# Engineering an antibody Fv against an ArsR family transcriptional regulator

The target was an ArsR family transcriptional regulator: MCNDVSCKPPEDVPPNWLRLRNFVRALRFPTRWLIIRYIGNGSRSTREIYEYLIKKGEQLTKSGLYYHLSELKNAGIIEVAGYIEEGGGAPEKVWRLKTKKIVINLLETEEAGD

The starting Fv, with VH and VL each numbered sequentially: VH: QVQLQQSGPRLVRPSQTLSLTCAISGDSVSSDNASWSWIRQSPSRGLEWLGRTFFLLPQFNKYAVSVESRITVNPDTSRNQFTLQLNSVTPEDTALYYCARDYMKDFGNPYIDYWGQGTLVTVSS VL: QSALTQPASVSGSPGQSITISCTGTSSDIGRYDQVHWYQQHPDKAPKVLLYEVSNRASGVSSRFSGSKSGNTASLTISGLQAEDQADYHCQSYDSSNRTVFGGGTKLTVL

Predicted starting complex, target first:
Amino acid sequence: MCNDVSCKPPEDVPPNWLRLRNFVRALRFPTRWLIIRYIGNGSRSTREIYEYLIKKGEQLTKSGLYYHLSELKNAGIIEVAGYIEEGGGAPEKVWRLKTKKIVINLLETEEAGD
Amino acid sequence: QVQLQQSGPRLVRPSQTLSLTCAISGDSVSSDNASWSWIRQSPSRGLEWLGRTFFLLPQFNKYAVSVESRITVNPDTSRNQFTLQLNSVTPEDTALYYCARDYMKDFGNPYIDYWGQGTLVTVSS
Amino acid sequence: QSALTQPASVSGSPGQSITISCTGTSSDIGRYDQVHWYQQHPDKAPKVLLYEVSNRASGVSSRFSGSKSGNTASLTISGLQAEDQADYHCQSYDSSNRTVFGGGTKLTVL
């Protein structure tokens, strides 16, 4: 820890630290881990994910689910796999995992690229 | 703050094509939170939905069975509008025509949250 | 010929409550929360009143409420006022995701 008033944090933040921070921010809610596990190696519609979470006892609004999904998508953890017609006048998004593994190389100051 | 402004002819002769335009302000015709519908109203039929377009998902466009052989709904991003074309009109197509936005904020069932001002179209010789 | 059945007319006196029904089938009204209600004053475009059974659109008074049981949805207006005199339309989706409307209900405030 730098305690000197003249001491400044490093100007460059390593790319691997930024990746870690972004993933931690996205994954810090237990509800998002339930979503990830429920999607698994397959795909799930938004409505299926909602009904699953309610069945598991989550207190969740439809808007709350959309926010969780958009945070996971923006972090690159899930992606839209397609659309289905379940009824109700519009196609519904189907989600899949975009990545199943997060790798952070502690010994490099720049992103490994993979 | 979304506004739908309609334009088009008010008199069309039988067997011709009815063309109406709906200009959008406060939203984009290419929005992934909406689809765009045409609806008509007459004293004998009430409100009758004609069709809708999903700009980004045209494979999901839908049309009413009663008009599906004669109708096209076309989005236009360059003018931020969508059009109705109804071919081979008869006097039974005389109605007050509305454009509409079918809105989806989250997942769920869309509903019409904005309507155009209406265009009374008469099909007559 | 409407897919959804509404009474043609209802009436009530100021201060009373009235209910307008909308009956369909298990494939439209009876499926999901896909019942919406629109209010239409004379010579005006319709505007959304309730969506997804019971949610009020922005600016809609709490005097308007909605419910659904089986294949019948209901719009209830409490504390009836003169400005409530209008046509009311229910709307849903059929099994092929086509939009369907009720025949409309004319509300007269006596």

Every structure, and every verdict on whether a swap strengthened, weakened or maintained binding, was computed rather than measured.

## The VH loops around target G89 and A90

The first step swapped R to P at position 52 of VH, in CDR-H2, where the arginine had hydrogen-bonded to the backbone of target G89. The swap was computed to be strongly unfavorable, and the starting Fv remained the working design. No reliable bound structure emerged. Proline cannot donate that hydrogen bond, and its ring may also have distorted the local backbone.

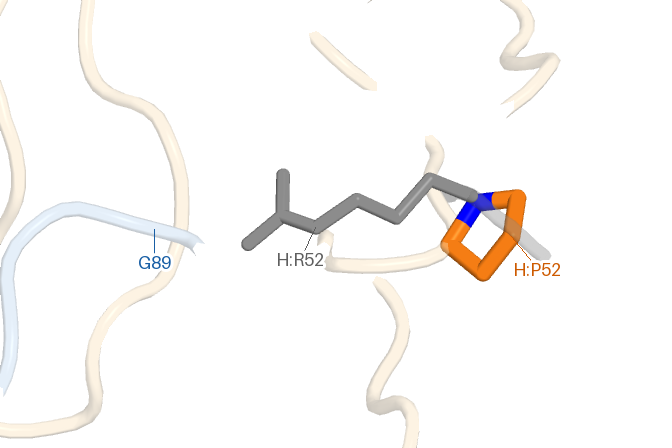
R to P at VH position 52, overlaid on the earlier pose near target G89, with the old side chain gray, the new one orange and the target blue. The close-ups each come from a single predicted structure, whose polar contacts are dashed; the text follows the consensus of the predictions, so the two can differ.

Next came P to S at position 110 of VH, in CDR-H3. The proline had rested against target G89 and A90. This change was computed to be favorable and entered the working design. Serine hydrogen-bonded to the backbone of target G88 through both its main chain and its side chain, while VH G108 gained a backbone bond to target A90. VL Q34 exchanged its own bond to target G88 for packing. The likely advantage was that serine has an amide hydrogen and a hydroxyl, both suited to the exposed backbone of a glycine-rich loop.

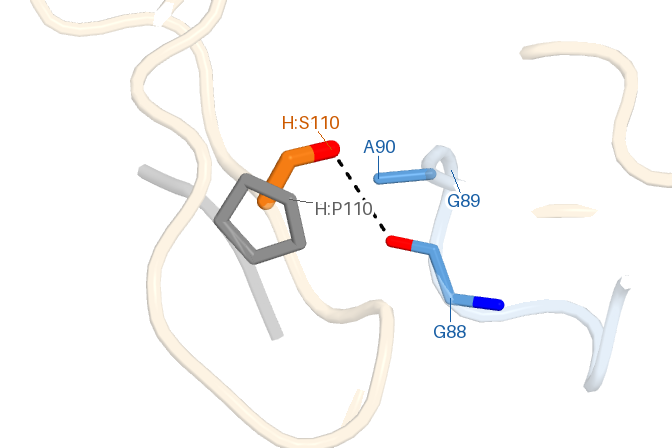
P to S at VH position 110, with target G88, G89 and A90.

In CDR-H2, F to E at position 54 of VH replaced a ring that lay against target A90 and P91. The computed effect was strongly unfavorable. The variant could not be placed on the target with confidence, but a carboxylate would presumably be costly to bury against this nonpolar patch.

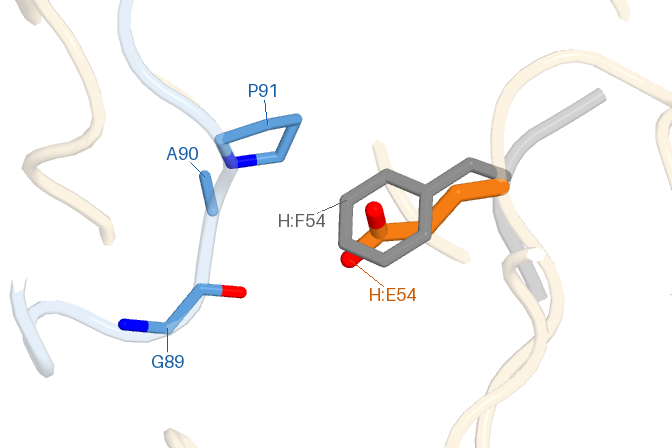
F to E at VH position 54, overlaid on the earlier pose beside target G89, A90 and P91.

## Polar partners of the glycine-rich loop

The following step changed N to D at position 97 of VL, in CDR-L3. The asparagine had lain along the target loop, hydrogen-bonding to E85 and the backbone of G88 and G89. The swap was computed to be unfavorable. Aspartate bonded to the backbone of target G87 and G88, but brought a negative charge close to target E85. Trading a hydrogen bond for repulsion probably accounted for the cost.

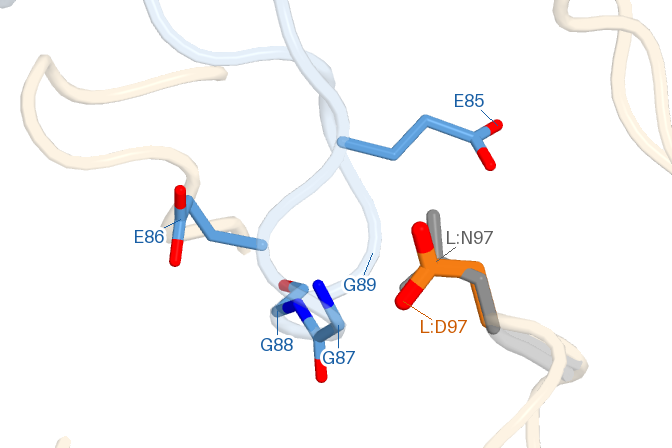
N to D at VL position 97, with the target loop from E85 to G89.

R to H at position 52 of VH revisited the arginine that bonded to target G89. The prediction was unfavorable. Histidine made no lasting contact, and VH S110 lost its bonds to target G88. Taken with the proline result, this suggested that arginine's long reach to the backbone helped seat the target loop.

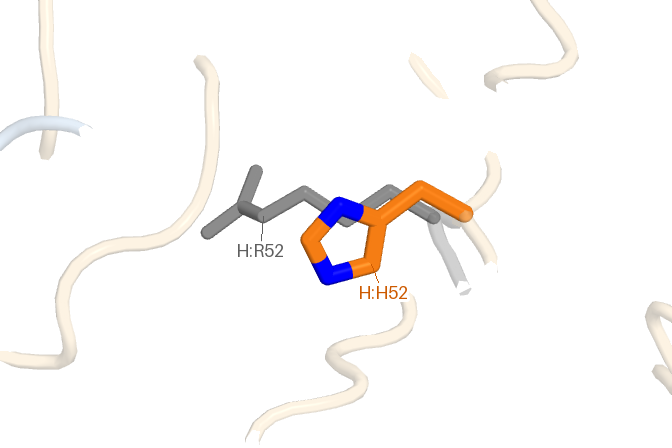
R to H at VH position 52, with no target residue close enough to draw.

## CDR-H3 and the target helices

Y to F at position 103 of VH removed a hydroxyl from a CDR-H3 residue that had no persistent target contact. The change was computed to be neutral, and tyrosine stayed. Phenylalanine did not engage the target either, so the hydroxyl appeared to matter little.

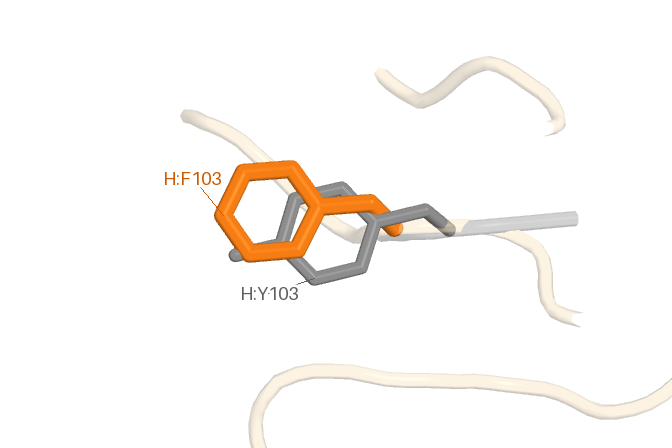
Y to F at VH position 103, with no target residue within drawing range.

Further along the loop, F to M at position 107 of VH replaced a ring nestled among target T46, R47, Y50, K62 and Y66; the residue's backbone had also bonded to that Y66. Computed to be strongly favorable, the swap joined the working design. Methionine touched the same helical residues, but its backbone bonded to target R47 instead. VH D106 gained a backbone bond to target T46, VH K105 met target Y66, and VH D32 formed a salt bridge with target K73. A flexible hydrophobic chain may have fitted this site better than a rigid ring, letting its neighbors settle.

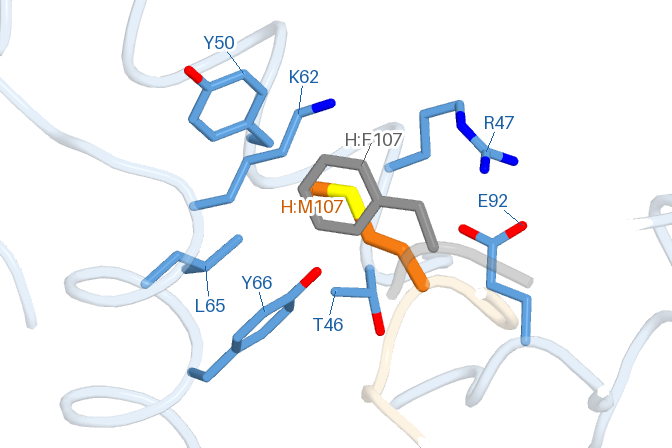
F to M at VH position 107, among target T46, R47, Y50, K62, L65 and Y66.

## The surface around target Y83 and E85

L to S at position 57 of VH altered a CDR-H2 residue that leaned on target Y83. The result was computed to be unfavorable. Serine only grazed the tyrosine, and VH F54 traded its contact with target A90 for one with Y83. The small polar side chain probably could not replace leucine's hydrophobic cover over the ring.

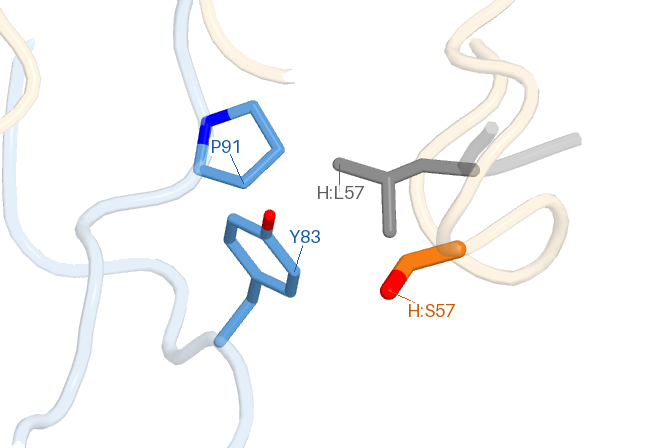
L to S at VH position 57, with target Y83 and P91.

N to S at position 97 of VL followed. In the working design, this asparagine touched target G87 and bonded to target E85 and the G88 backbone. The swap was computed to be strongly unfavorable. Serine bonded to the backbone of target G87 and touched E85 without a hydrogen bond, while several contacts that had arrived with VH M107 disappeared. Both replacements at this position lost the bond to target E85, which pointed to a need for asparagine's amide.

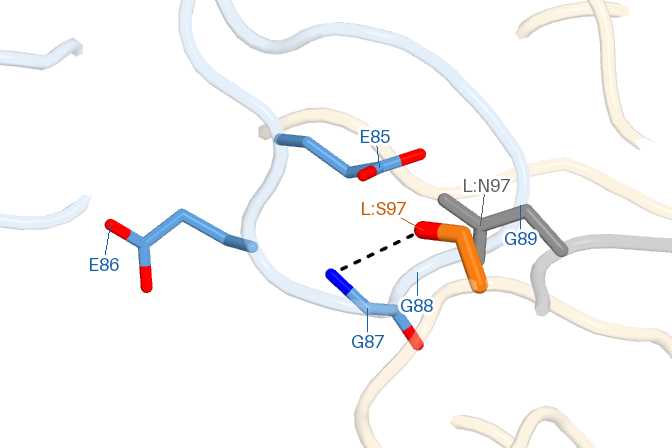
N to S at VL position 97, beside target residues E85 through G89.

## The tip of CDR-H3

The next swap was D to V at position 106 of VH. The aspartate had contacted target T46, Y66 and K93, with main-chain bonds to T46 and K93 and a salt bridge to the latter. Its replacement was computed to be unfavorable. Valine touched only target K62, and VH M107 lost its bond to target R47. The charge pair had probably helped anchor the loop.

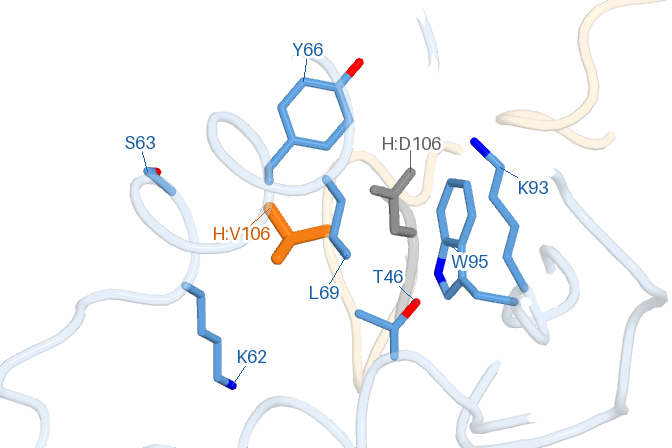
D to V at VH position 106, with target residues including T46, K62, Y66 and K93.

N to Y at position 109 of VH changed a residue in only glancing contact with target Y66, G88 and A90. The computed outcome was strongly unfavorable. Tyrosine merely brushed target K62, G88 and A90, so its own contacts did not explain the loss. VH D32, K105 and D106 all lost interactions, suggesting that the larger ring disturbed the wider fit.

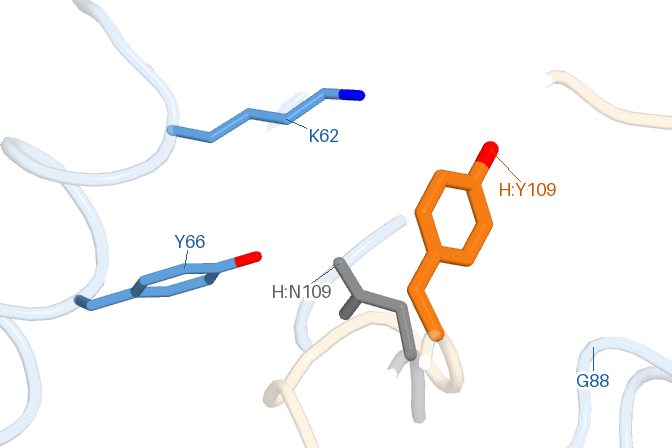
N to Y at VH position 109, with target K62, Y66 and G88.

K to D at position 105 of VH reversed the charge of a side chain lying against target Y66. This swap was computed to be favorable and was carried forward. Aspartate kept the packing and added a hydrogen bond to the tyrosine, and VH S110 gained contact with target G89. The new bond plausibly helped outweigh the loss of a salt bridge between VH K62 and target E85.

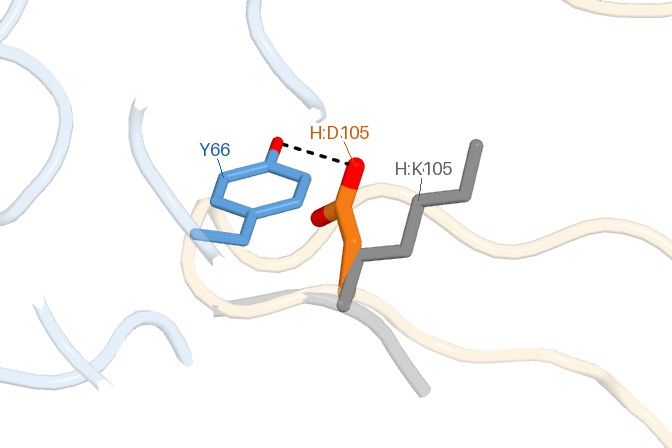
K to D at VH position 105, beside target Y66.

G to H at position 108 of VH added a side chain where glycine had made a backbone bond to target A90. The step was computed to be strongly unfavorable. Histidine kept that bond and added one to target G89, but VH R52, F54 and S110 each lost an interaction with the same loop. Glycine's small size or backbone freedom may have been needed for those contacts to coexist.

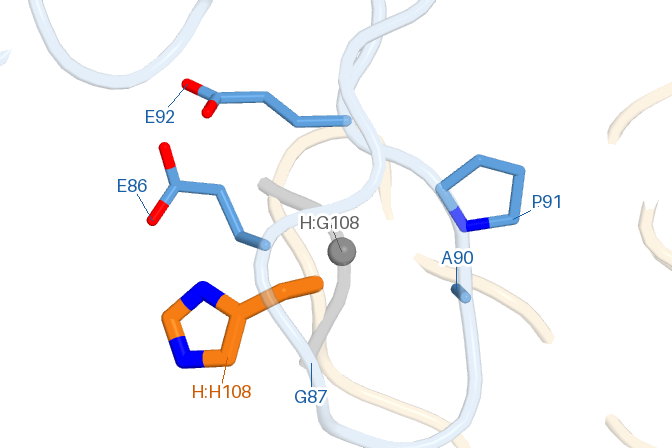
G to H at VH position 108, with target E86, G87, A90, P91 and E92.

## CDR-H1 and VL beside the target loop

In CDR-H1, S to L at position 35 of VH enlarged a residue with no stable target contact. The computed effect was neutral, so serine stayed. Leucine reached target A90, but VH F54 lost its contact there and VL N97 lost its bond to target E85. Gains and losses apparently balanced.

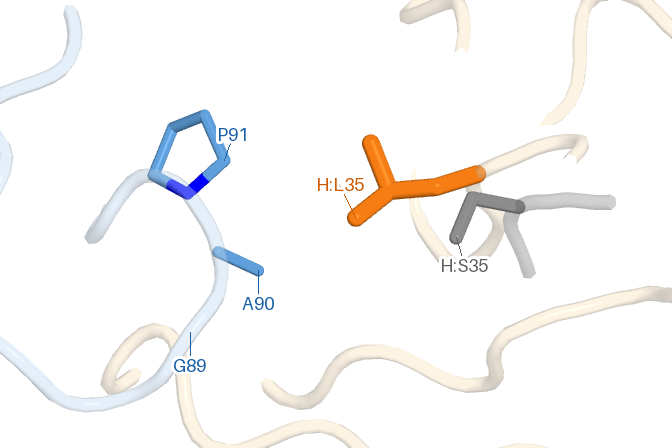
S to L at VH position 35, with target G89, A90 and P91.

Y to W at position 93 of VL enlarged a CDR-L3 ring that sat against target G88 and G89. Predicted binding was essentially unchanged, and the swap was not kept. Tryptophan extended to target A90 and other VL residues gained contacts with target G88, but VH R52 and S110 lost hydrogen bonds. The grip on the loop seemed simply to shift toward VL.

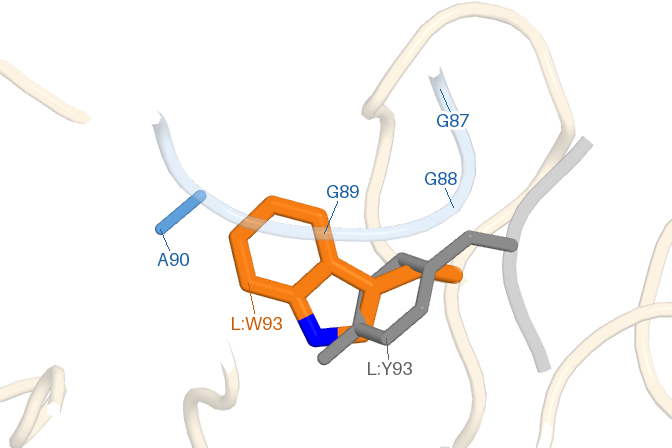
Y to W at VL position 93, with target G87, G88, G89 and A90.

In CDR-L1, Q to L at position 34 of VL replaced an amide that touched target G88. This too was computed to be neutral, leaving glutamine in place. Leucine made the same contact, which suggested that packing sufficed here.

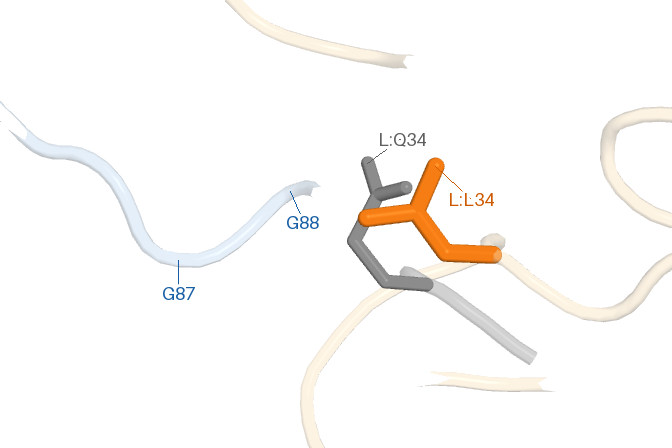
Q to L at VL position 34, beside target G87 and G88.

Nearby, Y to F at position 32 of VL altered a residue that lay against target E86 and G87 and bonded to the E86 backbone. The calculation showed no appreciable change, and tyrosine was retained. Phenylalanine kept the packing without the hydrogen bond, implying that the hydroxyl added little.

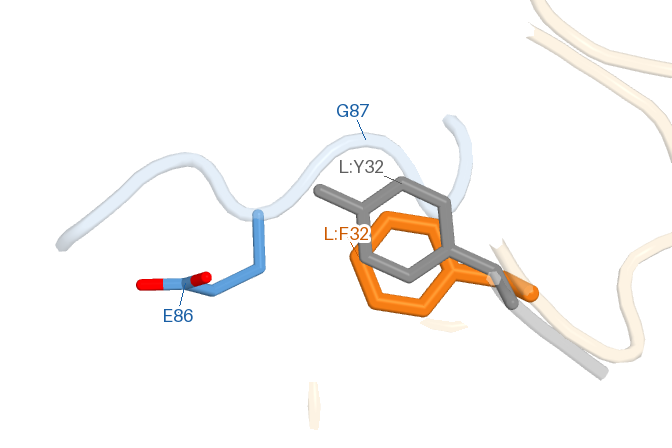
Y to F at VL position 32, with target E86 and G87.

## The whole interface

The best design carried three VH swaps: P to S at position 110, F to M at position 107 and K to D at position 105. Together they were computed to be strongly favorable relative to the start, and the interface was modelled with confidence.

Its sequence: VH: QVQLQQSGPRLVRPSQTLSLTCAISGDSVSSDNASWSWIRQSPSRGLEWLGRTFFLLPQFNKYAVSVESRITVNPDTSRNQFTLQLNSVTPEDTALYYCARDYMDDMGNSYIDYWGQGTLVTVSS VL: QSALTQPASVSGSPGQSITISCTGTSSDIGRYDQVHWYQQHPDKAPKVLLYEVSNRASGVSSRFSGSKSGNTASLTISGLQAEDQADYHCQSYDSSNRTVFGGGTKLTVL

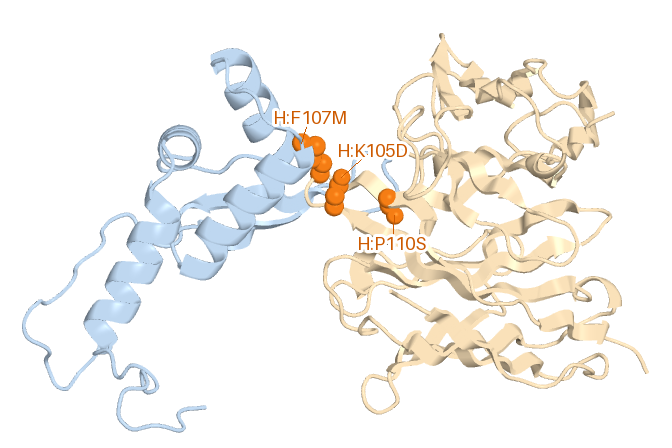
The final complex, with the target pale blue, the binder pale orange and the side chains that differ from the start as orange spheres.

The predictions favored a binder that held the target's glycine-rich loop while CDR-H3 engaged the neighboring helices. Along the loop, they preferred hydrogen-bond donors at VH R52, VH S110 and VL N97. Nonpolar cover also counted, with aromatic VH F54 over target A90 and P91 and VH L57 on target Y83. Toward the helices, they favored flexible, hydrophobic VH M107, preceded by two aspartates: VH D105 bonding to target Y66 and VH D106 pairing with target K93.

VH positions 35 and 103 and VL positions 32, 34 and 93 tolerated the swaps tried. The predictions argued against proline at VH 52 or 110, bulky rings at VH 108 or 109, and negative charge at VH 54 or facing target E85 from VL 97. They also disfavored shorter side chains that gave up an established contact at VH 52, VH 57 or VL 97.